The target was a Fur family transcriptional regulator from Oxalobacter. Its binding site combined a helical face, carrying both hydrophobic and charged side chains, with neighbouring strands and a loop.

Target sequence: MNRSSQYQTRHRKTLFSYLESLSGKHVTASDIHHHFQQLGISIGMSTIYRHLERMIDEGLVNQYLLDKTDAACFEYVGSHQEDEKTSCFHFKCESCGKLIHLHCDELGLIQDHLLKKHGLDINSLRTVLYGSCTQCMNSSHR

Starting minibinder, 66 residues: PSEEERRARDYGFSQLFLRYREIRRRSRAGEDLEALLREFRAFAAQYPDPAVKQMAEDFLEMLRND

Structure prediction before any mutation:
């Protein structure tokens, strides 16, 4: 691997700490970039993706692609014990089109129930819940 | 930028990353690097957003130095 960033150890540590603090929550690379900006750290998108790639190859991060029109999402899974996974489901608002990442233990319980009691393994990568987000519901009365 | 512009930009970033990994794997497996770089550049041309274009140039440089 080349060394295009001479300070990649600091960038990697910052990225790792951010993702670890969000354990079980999906974020986009733009969310990660925003976090670096909030800390006053200049970093390019290619550098963020290079660090994500290394973490994916090491098994610390999962990448999810749910629709050909949606950006990839990333989730830290590296320090997970086998029983602390949060389910990765998505909600898409039919009014504004926003794709919302659901980190919800209750959905994980439903997924486990379907597998254990009905022999059905939900493909969470293809599961999207549709409806209206509260922002759109509150705005519709204008 | 609008919400639609942000989604398109983020989509472009994701697509470039996936193609970059594929091309790097093929380069490491012995495929001709110059042909792979042309393939990547042609793929990246469909994304006009300046930030995505910059990412594409960065990935091209990373491929050359791999």
């Amino acid at each position: 691997m080349n060394r295009s960033s001479q300070y990649q150890t600091r960038h990697r540590k910052t990225l790792f700490s951010y993702l670890e603090s969000l354990s079980g929550k999906h974020v986009t690379a733009s969310d990660i970039h925003h976090h670096f900006q909030q800390l006053g750290i200049s970093i390019g998108m290619s550098t963020i993706y290079r660090h994500l790639e290394r973490m994916i190859d090491e098994g610390l991060v999962n990448q999810y692609l749910l629709d050909k029109t949606d950006a990839a999402c990333f989730e830290y899974v590296g320090s997970h014990q086998e029983d602390e996974k949060t389910s990765c489901f998505h909600f898409k608002c039919e009014s504004c089109g926003k794709l919302i990442h659901l980190h919800c233990d209750e959905l994980g319980l439903i997924q486990d129930h379907l597998l254990k009691k009905h022999g059905l393994d939900i493909n969470s990568l293809r599961t999207v819940l549709y409806g209206s987000c509260t922002q759109c519901m509150n705005s519709s009365h204008r | 930028p609008s919400e639609e512009e942000r989604r398109a930009r983020d989509y472009g970033f994701s697509q470039l990353f996936l193609r970059y990994r594929e091309i790097r794997r093929r380069s490491r497996a012995g495929e001709d690097l110059e042909a792979l770089l042309r393939e990547f550049r042609a793929f990246a041309a469909q994304y006009p957003d300046p930030a995505v274009k910059q990412m594409a140039e960065d990935f091209l440089e990373m491929l050359r130095n791999d």

The binder met this site with its first and third helices. Each mutant was made from the best binder so far, called the parent. All structures and effects came from comparing computed predictions, and none was measured.

The first mutant changed phenylalanine 17 to leucine and asparagine 65 to histidine. Phe17, in the first helix, had rested against target Tyr49, Glu53, Ile56 and Gln63, while Asn65, in the third, had no lasting contact. The mutant was a far poorer predicted binder and could not be placed reliably on the target. Losing the ring was the likelier cause, though the mutations were not separated.

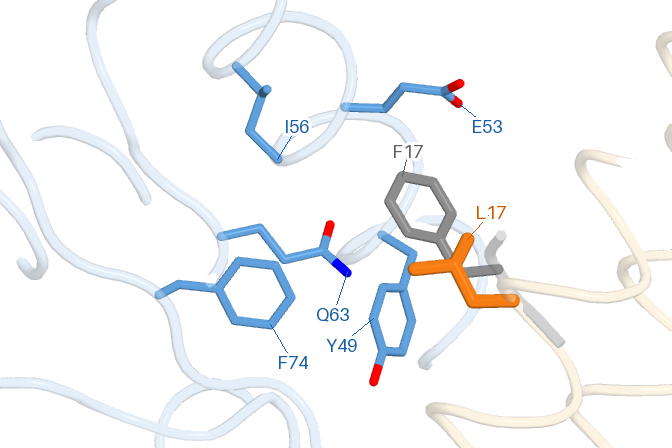
Phenylalanine 17 (gray) to leucine (orange), with target Tyr49, Glu53, Ile56, Gln63 and Phe74 in blue. The close-ups each come from a single predicted structure, whose polar contacts are dashed; the text goes by what most predictions agree on, which may be fewer bonds.

Mutating phenylalanine 17 to methionine altered the same contact alone. This gave a poorer predicted binder, again with no dependable placement. A flexible hydrophobic chain apparently could not replace a flat ring.

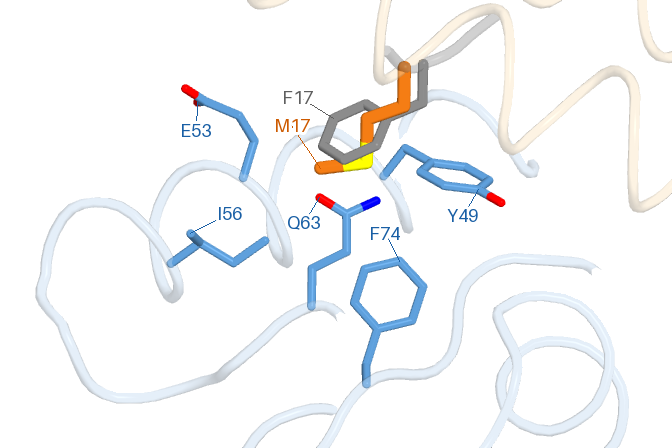
Phenylalanine 17 to methionine, near target Tyr49, Glu53 and Gln63.

Methionine 55 to tryptophan replaced a third-helix residue lying against target Ser46 and Tyr49. The result was a poorer predicted binder whose position was uncertain. The indole may have been too bulky for that space.

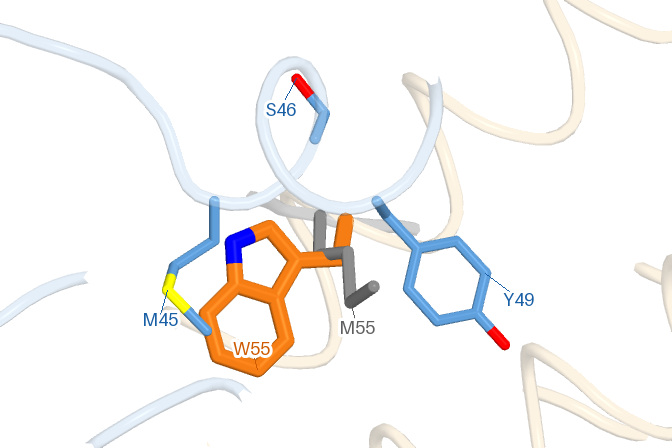
Methionine 55 to tryptophan, beside target Met45, Ser46 and Tyr49.

Arginine 7 to phenylalanine changed a first-helix residue with no consistent partner. Predicted binding stayed about the same, and the parent was retained. The ring only grazed target Ala71, and a new hydrogen bond from binder Asp10 to the backbone of target Ser30 brought no evident benefit.

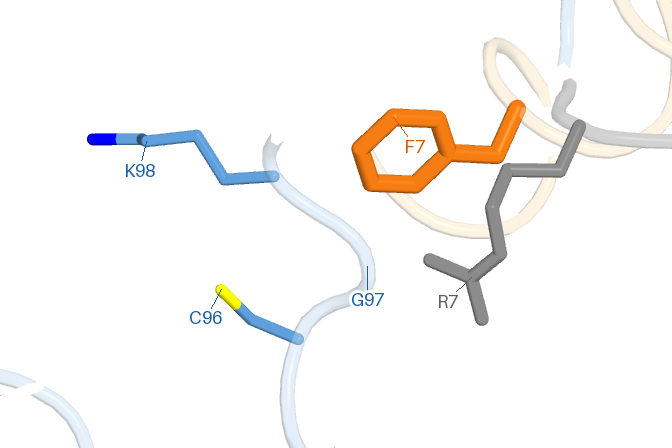
Arginine 7 to phenylalanine, with target Cys96, Gly97 and Lys98.

Glutamate 3 to arginine reversed a charge near the binder's amino terminus, where there was no regular contact. The mutant was a comparable predicted binder and was not kept. Arginine found no partner either, suggesting that the position lay outside the interface.

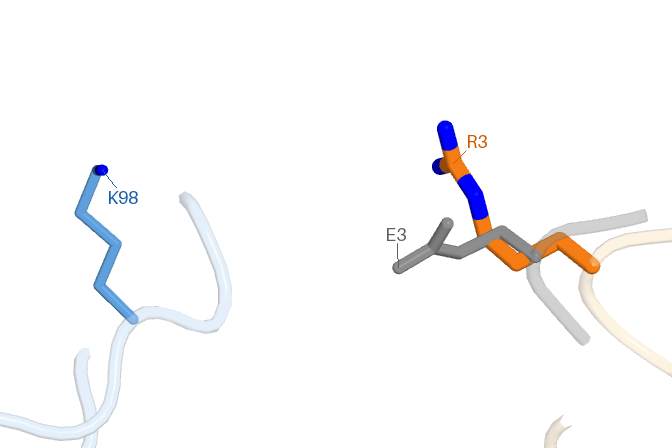
Glutamate 3 to arginine, with target Lys98.

Tyrosine 11 to phenylalanine was paired with phenylalanine 17 to leucine. Tyr11 had touched target Thr69 and Asp70 and hydrogen-bonded to the Lys68 backbone, while Phe17 occupied the patch around target Tyr49. A far poorer predicted binder resulted, with no trustworthy arrangement of the complex. Leucine 17 was again the suspect, although removing the tyrosine hydroxyl could have contributed.

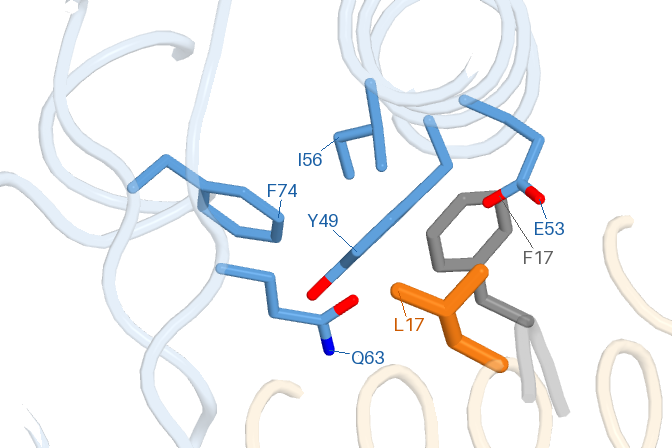
Phenylalanine 17 to leucine, among target Tyr49, Ile56 and Phe74.

Proline 50 to alanine came with methionine 55 to aspartate, both in the third helix. Only Met55 had steadily touched the target, at Ser46 and Tyr49. This mutant was a poorer predicted binder, and its docking was unresolved. Burying a carboxylate against an aromatic ring was plausibly costly, but the proline's share was unknown.

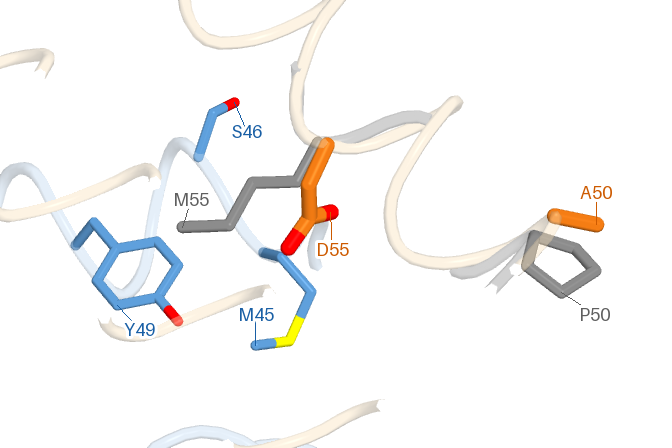
Methionine 55 to aspartate and proline 50 to alanine, with target Met45, Ser46 and Tyr49.

Serine 14 to valine was combined with methionine 62 to leucine. Ser14 had sat against target Ala71 and Ala72, hydrogen-bonding to the latter's backbone, and Met62 had touched target Arg50. The mutant was neither a better nor a poorer predicted binder, so the parent stood. Both replacements preserved the packing, but valine lost the hydrogen bond, which was perhaps dispensable or compensated.

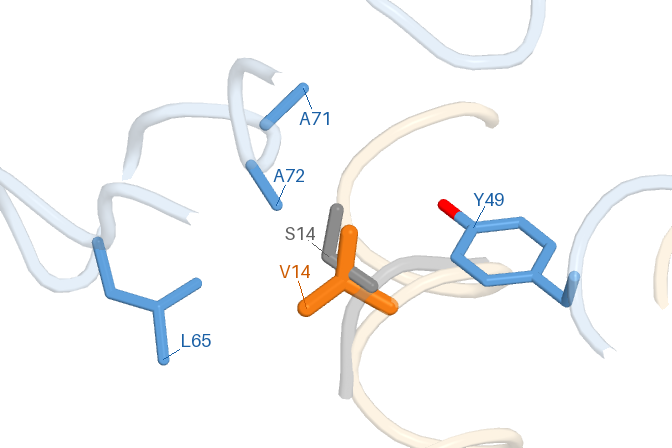
Serine 14 to valine, near target Leu65, Ala71 and Ala72.

Phenylalanine 17 to tryptophan enlarged the ring facing target Tyr49, Glu53, Ile56 and Gln63. This was a far better predicted binder and became the parent. Trp17 gave up Ile56, kept the other partners and reached target Phe74. The broader indole probably spanned the space between the target's helix and strands more fully.

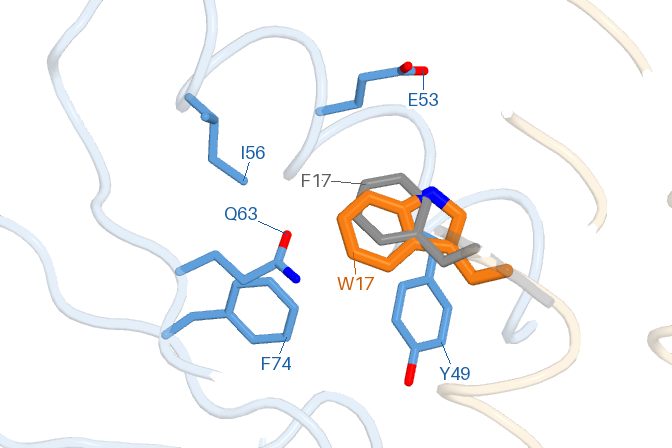
Phenylalanine 17 to tryptophan, among target Tyr49, Glu53, Gln63 and Phe74.

Aspartate 10 to leucine replaced a first-helix side chain hydrogen-bonded to target Ser30. It produced a far poorer predicted binder with no reliable position on the target. Leucine cannot hydrogen-bond through its side chain, so it may have left the serine hydroxyl unsatisfied.

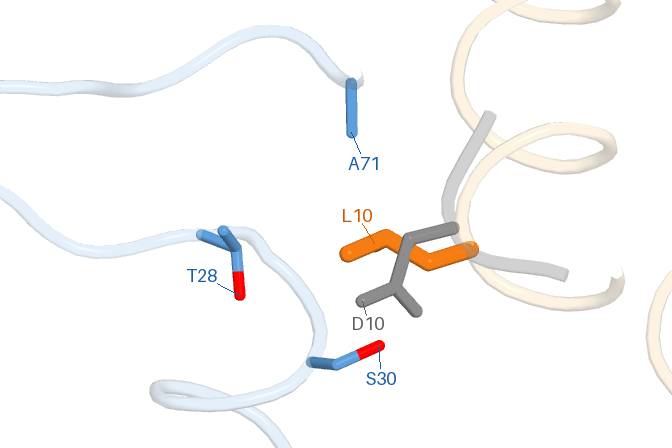
Aspartate 10 to leucine, with target Thr28, Ser30 and Ala71.

Methionine 55 to leucine and methionine 62 to tryptophan were made together. In this parent, Met55 touched target Met45, Ser46 and Tyr49, and Met62 touched target Arg50. The pair made a better predicted binder, and both were carried forward. Leu55 kept the same partners, while Trp62 covered Ser46 as well as Arg50. Binder Trp17 also gained a hydrogen bond to target Gln63, and binder Phe59 reached target Tyr49. An indole can lie favorably against arginine, which may have helped, but neither mutation could be credited alone.

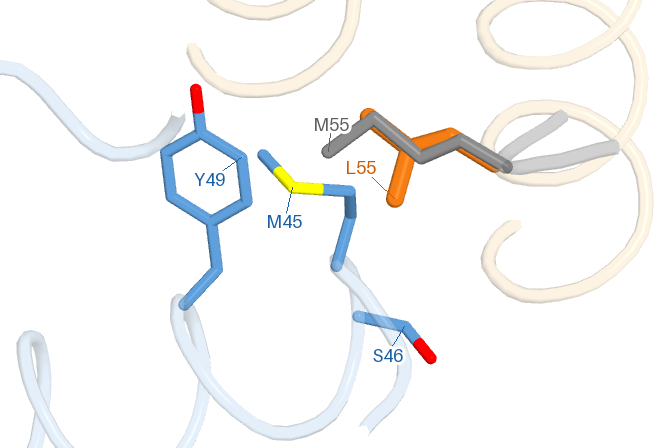
Methionine 55 to leucine, beside target Met45, Ser46 and Tyr49.

Leucine 18 to methionine changed the first-helix contact with target Leu65. The mutant was a similar predicted binder and was set aside. Methionine met the same leucine, so either hydrophobic chain seemed adequate.

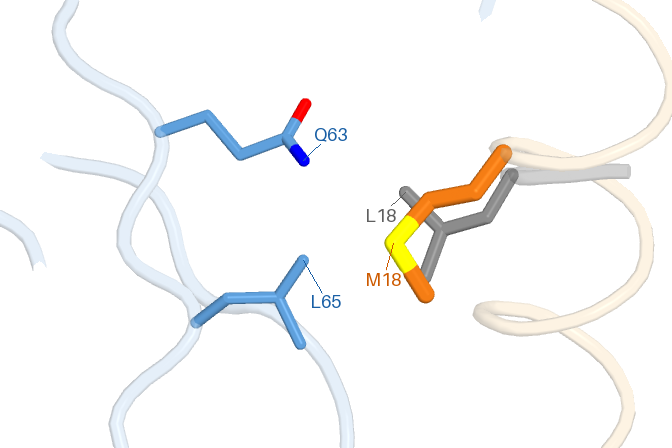
Leucine 18 to methionine, with target Gln63 and Leu65.

Aspartate 10 to alanine accompanied phenylalanine 59 to tyrosine. Asp10 had hydrogen-bonded to target Ser30, and Phe59 had lain against target Ser46 and Tyr49. The combination was a far poorer predicted binder. Ala10 scarcely reached Ser30 and Tyr59 retained only Tyr49, although binder Trp17 gained packing against target Gln63 and Phe74. Losing the polar group at position 10 fitted the earlier leucine result, but the tyrosine could also have hurt.

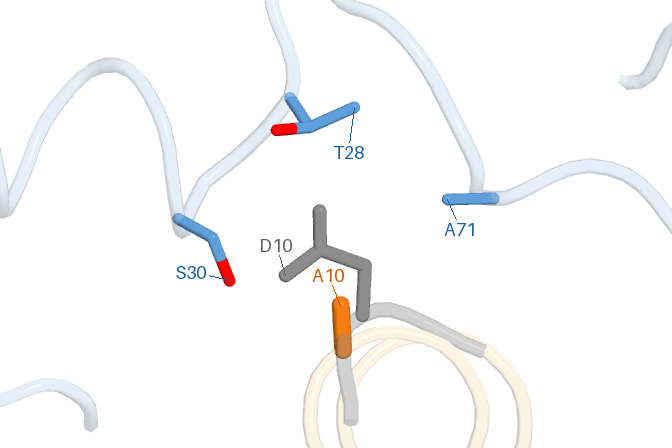
Aspartate 10 to alanine, with target Thr28, Ser30 and Ala71.

Aspartate 10 to glutamate lengthened the partner of target Ser30 by one carbon. The mutant was a better predicted binder and replaced the parent. Glu10 lay against Ser30 without the hydrogen bond. Binder Trp17 gained packing with target Gln63 and Phe74, as did binder Leu18 with target Ala72, while binder Tyr11 and Leu55 lost target Thr69 and Met45, respectively. The longer polar chain may have let the helix settle more favorably.

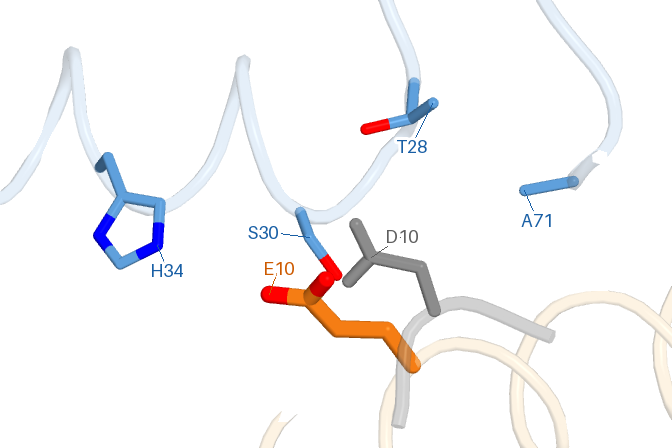
Aspartate 10 to glutamate, near target Thr28, Ser30 and His34.

Glutamate 10 to asparagine removed the charge resting against target Ser30. Predicted binding was essentially unchanged, and Glu10 stayed. Asn10 both touched and hydrogen-bonded to Ser30, and binder Tyr11 regained target Thr69. Polarity thus seemed more important here than negative charge, though the contacts did not clearly explain why aspartate did less well.

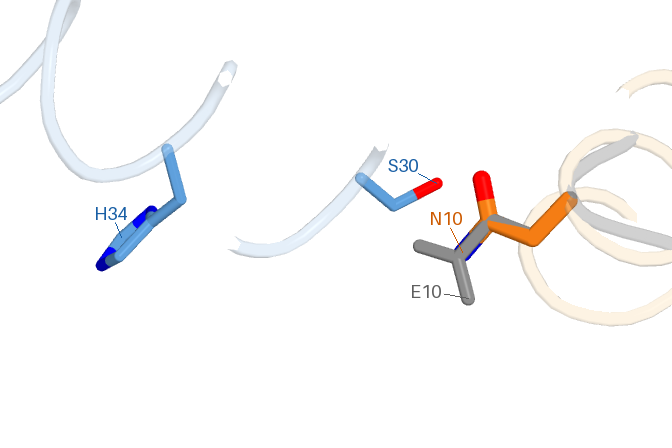
Glutamate 10 to asparagine, with target Ser30 and His34.

Arginine 24 to leucine replaced a first-helix residue that formed salt bridges with target Glu53 and Asp57. The result was an equivalent predicted binder, which was not adopted. Leu24 only brushed Glu53. Exposed salt bridges often contribute little, and binder Arg21 may have been enough for this acidic patch.

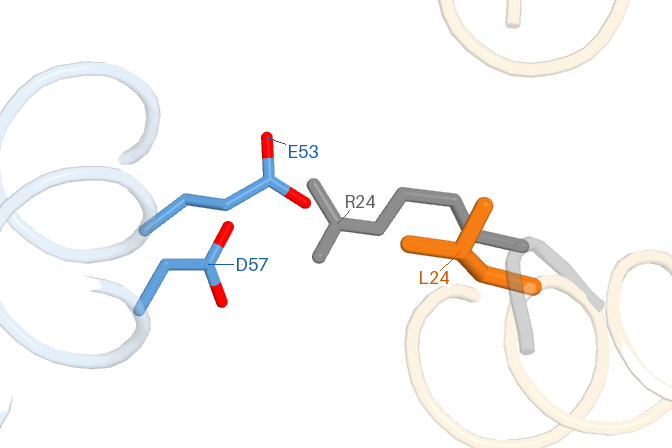
Arginine 24 to leucine, with target Glu53 and Asp57.

Tryptophan 17 to isoleucine exchanged the ring that contacted target Tyr49, Glu53, Gln63 and Phe74 and hydrogen-bonded to Gln63. This was a far poorer predicted binder. Ile17 reached only Glu53, and the binder shifted, losing packing at target Ala71 and Ala72 while gaining some at Ser46 and Asp57. A short, branched chain probably could not anchor the helix as an aromatic ring did.

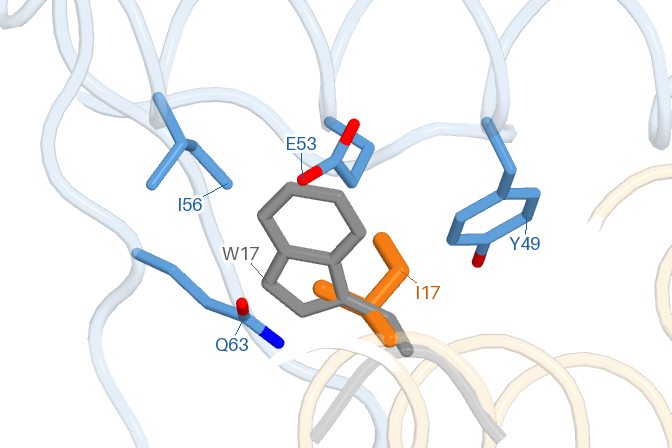
Tryptophan 17 to isoleucine, with the parent overlaid on the new pose near target Tyr49, Glu53, Ile56 and Gln63.

Tryptophan 62 to histidine shrank the ring then lying across target Ser46, Tyr49 and Arg50. The mutant was a poorer predicted binder. His62 made only glancing contact with Ser46. Binder Tyr20 and Leu18 lost target Glu53 and Ala72, respectively, while binder Glu10 gained contacts from target Thr28 to Ser30. The smaller, more polar ring likely covered too little of the target's helix.

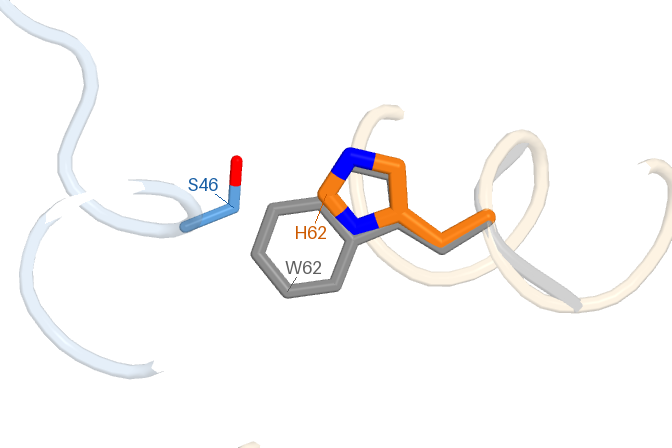
Tryptophan 62 to histidine, with the parent overlaid on the new pose beside target Ser46.

The best design carried aspartate 10 to glutamate, phenylalanine 17 to tryptophan, methionine 55 to leucine and methionine 62 to tryptophan. It was a far better predicted binder than the start, with a confidently modelled interface.

Final sequence: PSEEERRAREYGFSQLWLRYREIRRRSRAGEDLEALLREFRAFAAQYPDPAVKQLAEDFLEWLRND

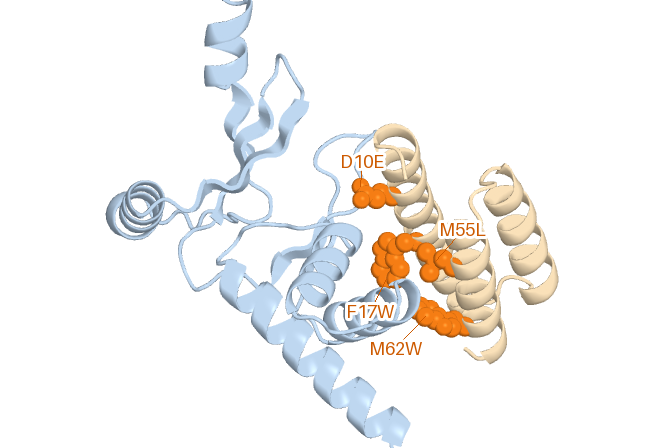
The final complex, with the target pale blue, the binder pale orange and the mutated side chains as orange spheres.

Above all, the predictions favored a large aromatic residue at binder position 17, where tryptophan engaged target Tyr49, Glu53, Gln63 and Phe74. At position 10 they preferred a polar side chain facing target Ser30, either glutamate or asparagine. On the third helix they favored leucine 55 together with tryptophan 62, covering target Ser46, Tyr49 and Arg50. Binder Phe13, Tyr20, Arg21 and Asp58 also made contacts but were never varied, while positions 3, 7, 14, 18 and 24 tolerated the substitutions tried. The predictions disfavored nonaromatic chains at 17, nonpolar ones at 10, histidine at 62, and tryptophan or, less certainly, aspartate at 55.